Mutating a minibinder against a bacterial AraC family transcriptional regulator

The target, an AraC family transcriptional regulator: MIESIEDLRHWFAASGVADLVDSCMGPLPRSKAAFGRWSDDQPDHAIRTVSPHPGSYRLSLMLEPLEARIWVDRRPVWGGMIPAHRFRICPPSEQGQWSRLSSCDIVNIFIPIELVDQLALLRGDLPTPTPTLGAQTFVQDRMVVDLVHKMLDAQSMAGALAREACDGLMTTLVCYLLEHHSKPADQIQLSGLAGVRLRRVLKYIAESSAESLPNAELAEMCGMSEAHFSREFRRAVGLPPHQYMMKQRLERACAALLSDDARIVDIAGQCGFADASHFSRAFSNQYGMSPTTFRHQRRAHN

The starting minibinder, 70 residues long: NEVVDFLKKYRGSDDDIEYIEAQLAYLENRGITDAEEQFEISEKFEEVLEEADDEEELEELAEELAEELD

In silico complex, binder last:
Amino acid sequence: MIESIEDLRHWFAASGVADLVDSCMGPLPRSKAAFGRWSDDQPDHAIRTVSPHPGSYRLSLMLEPLEARIWVDRRPVWGGMIPAHRFRICPPSEQGQWSRLSSCDIVNIFIPIELVDQLALLRGDLPTPTPTLGAQTFVQDRMVVDLVHKMLDAQSMAGALAREACDGLMTTLVCYLLEHHSKPADQIQLSGLAGVRLRRVLKYIAESSAESLPNAELAEMCGMSEAHFSREFRRAVGLPPHQYMMKQRLERACAALLSDDARIVDIAGQCGFADASHFSRAFSNQYGMSPTTFRHQRRAHN
Amino acid sequence: NEVVDFLKKYRGSDDDIEYIEAQLAYLENRGITDAEEQFEISEKFEEVLEEADDEEELEELAEELAEELD
Repeated sequence: MIESIEDLRHWFAASGVADLVDSCMGPLPRSKAAFGRWSDDQPDHAIRTVSPHPGSYRLSLMLEPLEARIWVDRRPVWGGMIPAHRFRICPPSEQGQWSRLSSCDIVNIFIPIELVDQLALLRGDLPTPTPTLGAQTFVQDRMVVDLVHKMLDAQSMAGALAREACDGLMTTLVCYLLEHHSKPADQIQLSGLAGVRLRRVLKYIAESSAESLPNAELAEMCGMSEAHFSREFRRAVGLPPHQYMMKQRLERACAALLSDDARIVDIAGQCGFADASHFSRAFSNQYGMSPTTFRHQRRAHN
Repeated sequence: NEVVDFLKKYRGSDDDIEYIEAQLAYLENRGITDAEEQFEISEKFEEVLEEADDEEELEELAEELAEELD
């Protein structure tokens, strides 16, 4: 989780590029997003694992052409030249590998899942599963490029205005990404033998009201080791199993809050939370408001 | 056969870096050094691994791929 500027700097350091960072900023005041720009005029042919960024999507934008090899869970994603001003969106739990074969100038943007979910509520997408951000490999989109450049420009503003300006641009960017670069949850592609097994797990999760299901139990249902199961689940779903289960439980809670007058404590129990206090904190962390405020606000809009 | 032996060795491996390095070394030893060409061939390796239901089918698909590489 990137909860401080030190966490952001640590991500770059763990990625081996700390001395190459030109600028970074975040977490931003309202969005809690963070971003940084780094560059190198030399290639680095070593194959490196991409540092994990749990709880956030990572958007990577190439400000100049980049020759690279990229893998996700050892599957090839890209090989060769990436034109300037292309970007890719990496899900929070992606296990990636890459090597850069040329100079580079890259912006990394870390977008909290909570921000995406909060903004998705504004579209009225509930009680359906909230969408996930995603882009095919190295897409060109002028609006995304323009917004990223404006955020880079805004960093040079005087005083505290830079953070507020970047935050407004970040929110605009995420709204745009939700509209143009997202997948509905029901478009999760499950194919082949692994897809059949994962479909069973997804159905089991959807039918369960348990507070949590151990990864070992889910992996056994698929005939996989826990490590293998976790990789296949992340690849197919875009989230680790426990994050997916929490998101599903909270989405069901949203539906219950709107459709009946059950007490908050009863809804928390139905969704597998040990108590209403834990539920309210989890809900607020995910959606930016308390369950009570959510119910009141959404019913007032009707 | 070399493709067959490689794919059988790494079908069950869970060391992603070791697999990637071994695959690139294999391709480079055959004179395939261009990053785009390596990507295209790596995709074919993954297609064989995904499509094969058992070891016999893996061998058949891998032999077809080996012929394409020559």

The site centers on the target stretch from R69 to G79, where three arginines (R69, R74 and R75) lie among the nonpolar W71, P76, V77 and W78. The binder's helix 1 and the following loop reach target R74, helix 2 covers I47, W71, R74 and Q97, and helix 3 runs along R75 to G79. All structures and binding outcomes here are computed predictions, and none comes from an experiment. Each design is compared with its parent, the best design so far, and its mutations carry forward only if it improves on that parent.

What does Y10→F + I20→K do to the starting binder?

The calculation disfavors the pair. In helix 1, Y10 makes a backbone hydrogen bond with target R74, whereas F10 has no lasting contact. In helix 2, I20 rests against target I47, W71, R74 and Q97, while K20 keeps only W71 and a hydrogen bond to Q97. Either the lost bond or a charge in a partly nonpolar patch could be responsible.

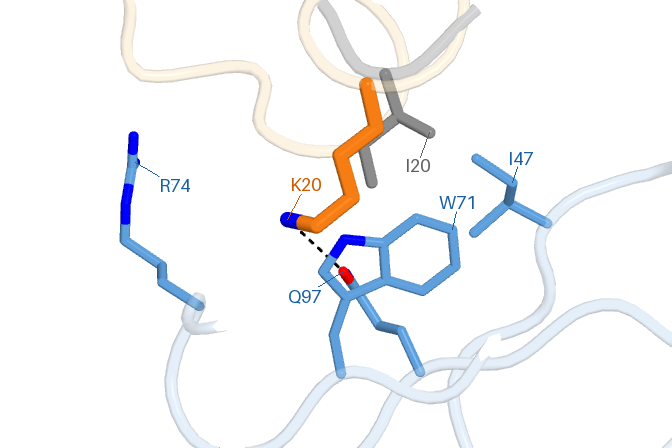
I20→K near target I47, W71, R74 and Q97, with the old binder laid onto the new pose, the old side chain gray, the new one orange and target residues blue. Only one of the repeated predictions is pictured each time, with dashes for its possible hydrogen bonds; only those that persist from model to model count as bonds in the text.

How does E46→N fare in helix 3?

It is disfavored. E46 lies against target R75 and P76, and asparagine trades these contacts for a hydrogen bond to the R74 backbone. Binder I17 also loses target Q97, and binder L24 loses target R69. The new bond apparently does not repay the lost packing.

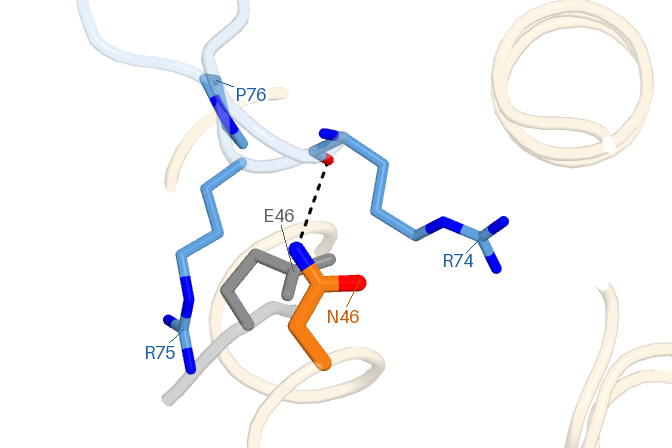
E46→N beside target R74, R75 and P76.

What comes of I20→A + D70→S?

The calculation has no clear preference, so the parent stays. A20 still reaches target I47 and W71 but gives up R74 and Q97. The pose shifts, with binder E21 meeting target I47 and binder I17 leaving target Q97, so gains may offset losses. Binder position 70, at the chain's end, has no stable contact either way.

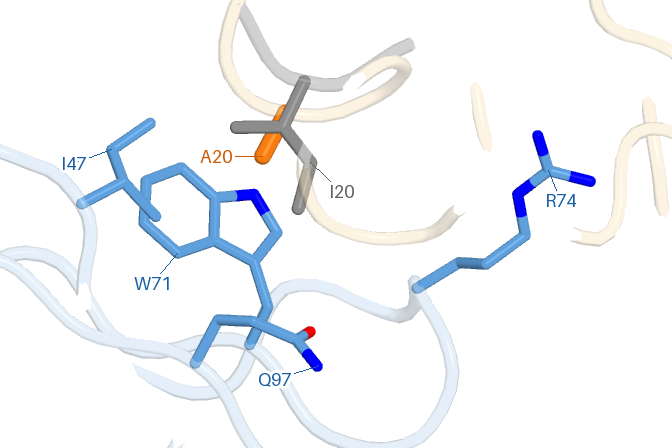
I20→A among target I47, W71, R74 and Q97.

And S42→V + E50→G, both in helix 3?

This design is disfavored. Valine touches target P76 as serine does, but G50 loses the salt bridge to target R75 and only grazes R197. The binder shifts, and its I20 leaves target R74. The missing charge pair is a plausible cause, though glycine and valine also tend to be poor helix formers.

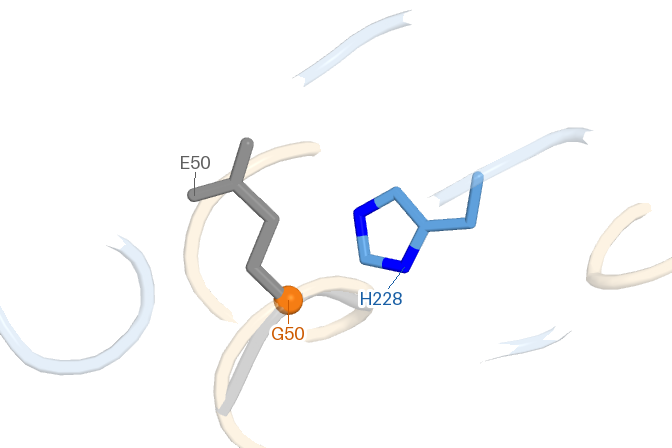
E50→G with target H228, the old binder superimposed on the new pose.

What happens with Y19→R in helix 2?

The calculation strongly disfavors it. Y19 lies against target R74, and an aromatic ring suits arginine's flat, positive end. With R19 the binder cannot be placed reliably, so its new contacts are unknown. Repulsion between the two arginines is a reasonable guess.

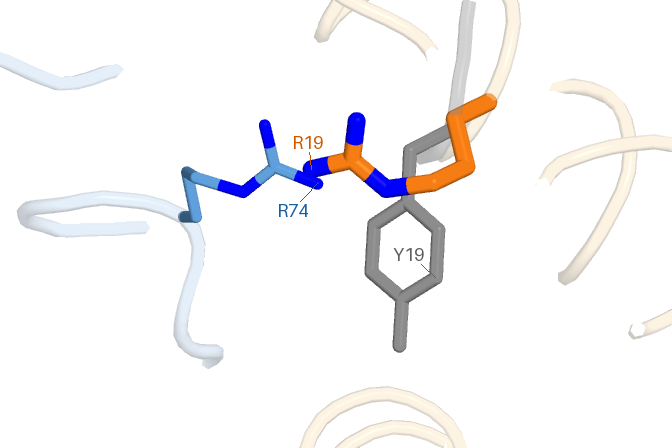
Y19→R with target R74.

Does D14→E, in the loop before helix 2, matter?

Yes, it is disfavored. D14 only brushes target R74, and E14 makes no persistent contact. The charge is unchanged, and the contacts do not explain the result.

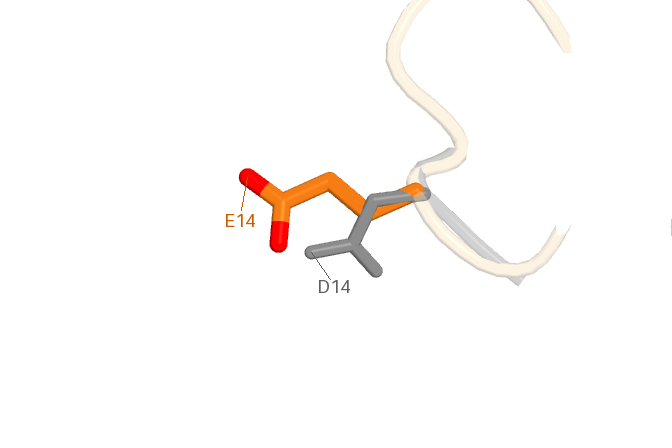
D14→E, with the old binder laid onto the new pose and no target residue near enough to draw.

Where does E43→M in helix 3 lead?

It is favored by the calculation, and this design becomes the parent. Both side chains sit against target P76, but methionine is nonpolar and may suit the proline ring better than a carboxylate does. Meanwhile, target R69 exchanges its contact with binder L24 for one with binder A35.

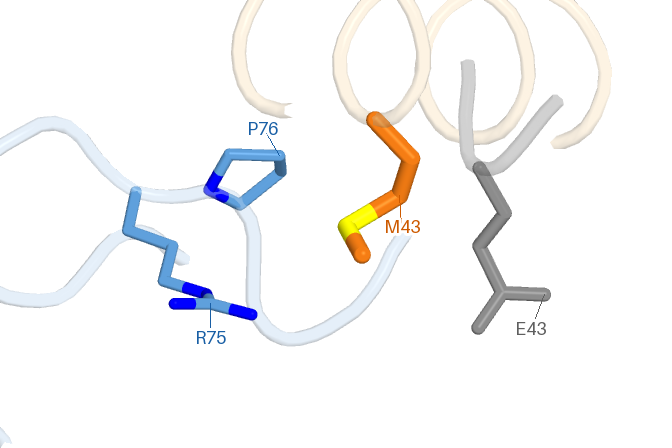
E43→M beside target R75 and P76.

What about F6→M + E46→A?

The calculation favors the pair, and both mutations join M43 in the parent. Position 6, in helix 1, has no regular target contact before or after. A46 keeps target R75 and releases P76, while binder M43 now reaches R75 too. Binder D16 moves away from the like charge of target D73, although binder I17 and I20 lose target Q97 and R74, respectively. Unlike the asparagine tried earlier, alanine is a good helix former, which may help, but the credit cannot be divided between the two mutations.

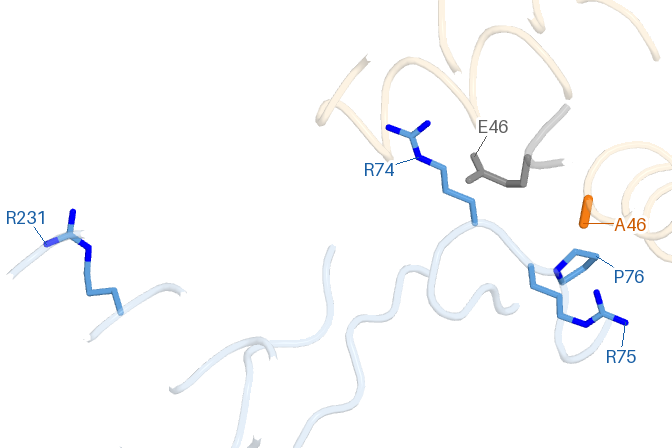
E46→A with target R74, R75, P76 and R231.

How does E47→D in helix 3 compare?

It comes out about level with the parent and is not kept. Binder E47 has no settled partner on the target, whereas D47 forms a salt bridge with target R75. An exposed charge pair may gain little over the contacts with water that it replaces.

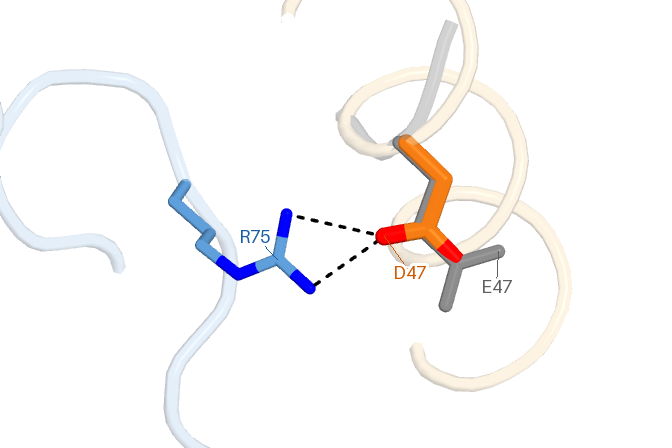
E47→D next to target R75.

What is the effect of S13→Y + Q38→D?

Together they are disfavored. Loop position 13 keeps its backbone hydrogen bond with target R74. In helix 3, Q38 hydrogen-bonds to target R69, and D38 replaces that with packing and a salt bridge. R69 also gains contacts with binder L24 and T33 but loses its salt bridge to binder E28. The new charge pair may simply displace the old one, but the contacts do not settle why the design falls behind.

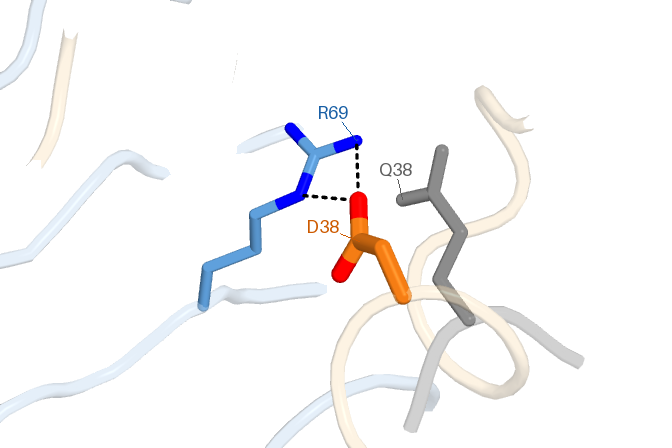
Q38→D facing target R69.

How does the calculation treat F39→P?

It disfavors the mutation. F39 spreads across target P76, V77, W78 and G79, while proline reaches only P76 and G79. The smaller footprint probably costs something, and proline, which lacks a backbone amide hydrogen, may also disturb helix 3.

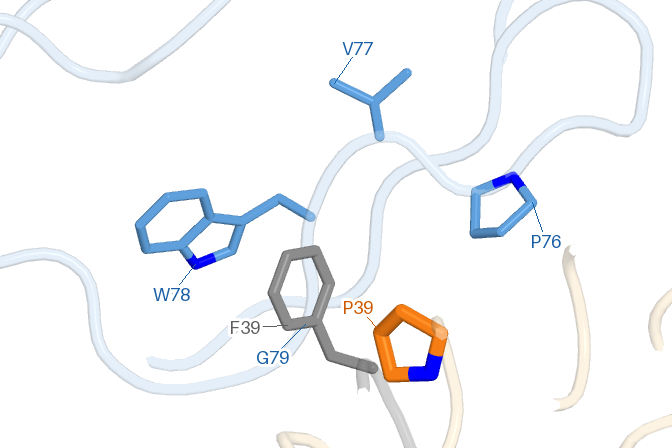
F39→P along target P76, V77, W78 and G79.

What follows from V3→L + M43→E?

The design is neither favored nor disfavored, so the parent keeps V3 and M43. Position 3, in helix 1, stays off the interface. The restored E43 holds target P76 but loses R75, and binder L24 regains target R69. Methionine's earlier advantage may depend on its neighbors, since position 46 has changed, or L3 may compensate for its removal.

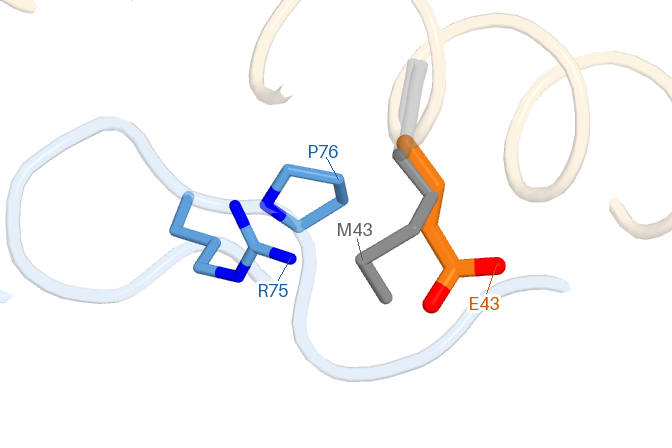
M43→E beside target R75 and P76.

Does S13→D + E47→Q shift the balance?

No, it roughly ties with the parent and is left behind. In the loop, D13 exchanges serine's backbone hydrogen bond with target R74 for a salt bridge to target R231, perhaps an even trade. Binder position 47 makes no consistent contact as either glutamate or glutamine.

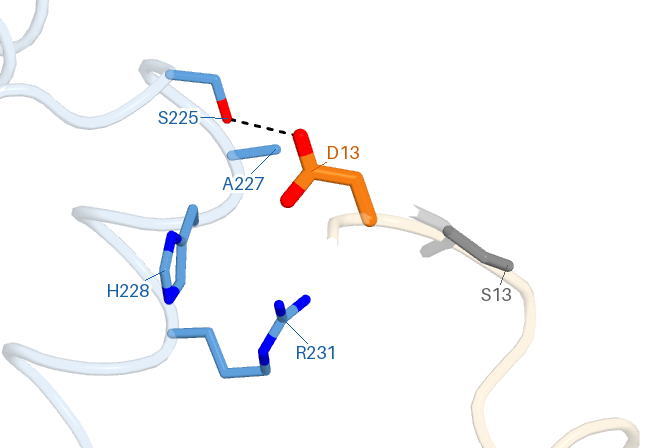
S13→D near target S225, A227, H228 and R231, with the old binder overlaid on the new pose.

What does R11→E + D16→L bring?

The calculation sees little difference, and the parent stands. In helix 1, R11 only skims target R74, whereas E11 makes a backbone hydrogen bond with it. In helix 2, L16 gives up aspartate's salt bridge to R74 but still touches target R74 and Q97, and adds D73 and Q95. Target R69 switches from binder A35 to L24. The added contacts may balance the lost charge pair.

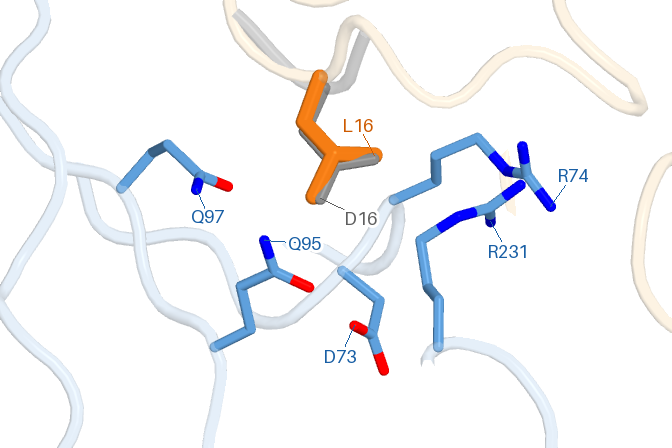
D16→L among target D73, R74, Q95, Q97 and R231, with the old binder laid onto the new pose.

How does R11→Y + I17→L turn out?

It is favored by the calculation, and both mutations are kept. Y11 grazes target R74 much as arginine does, and L17 in helix 2 meets target I47 as isoleucine does. Elsewhere, binder I20 loses target I47, binder A35 loses target R69, and binder D16 approaches the like charge of target D73. These contacts do not account for the gain, and neither mutation is tested alone.

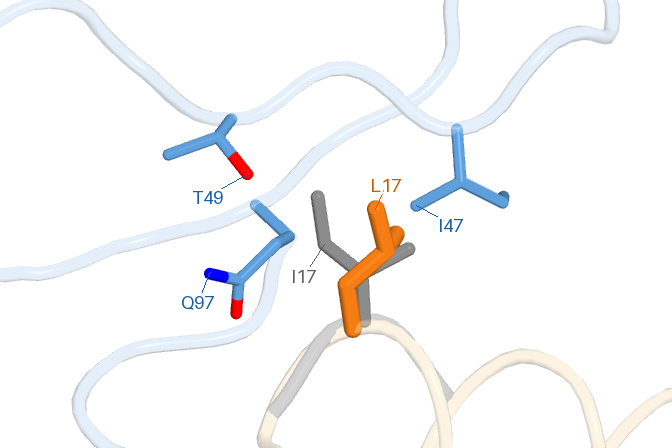
I17→L near target I47, T49 and Q97, with the old binder superimposed on the new pose.

Which design is best overall?

The one carrying F6→M + R11→Y + I17→L + E43→M + E46→A is strongly favored over the start, and its interface is predicted with confidence.

Its sequence: NEVVDMLKKYYGSDDDLEYIEAQLAYLENRGITDAEEQFEISMKFAEVLEEADDEEELEELAEELAEELD

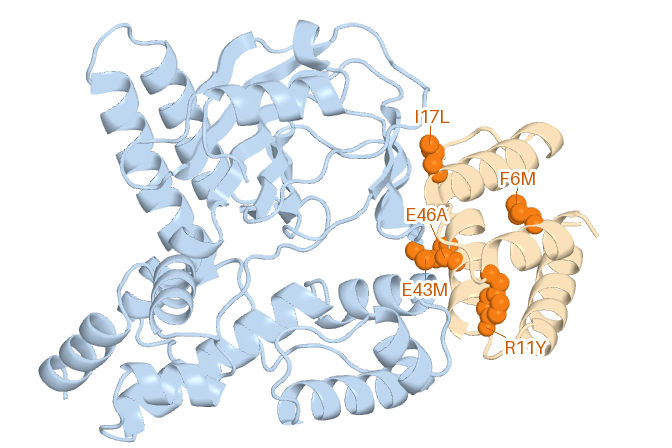
The final complex, with the target pale blue, the binder pale orange and side chains that differ from the start as orange spheres.

What does this target want from a binder?

The predictions favor aromatic side chains at binder positions 19 and 39, with tyrosine against target R74 and phenylalanine across P76 to G79. Nonpolar binder residues at 17, 20 and 24 cover target I47 and W71, though alanine at 20 appears tolerated. Along target R75 and P76, the preferred design has methionine at 43 and alanine at 46, with benefits that may depend on context. Polar binder residues engage the target's arginines: Y10 and S13 at R74, E28 and Q38 at R69, E50 at R75 and D16 at R231.

The predictions argue against arginine at binder position 19 above all, and also against proline at 39, asparagine at 46 and glutamate at 14. Lysine at 20 and glycine at 50 are suspect, though each appears only in a pair. The site is rich in arginine, yet a new salt bridge alone is not enough to improve predicted binding in these designs.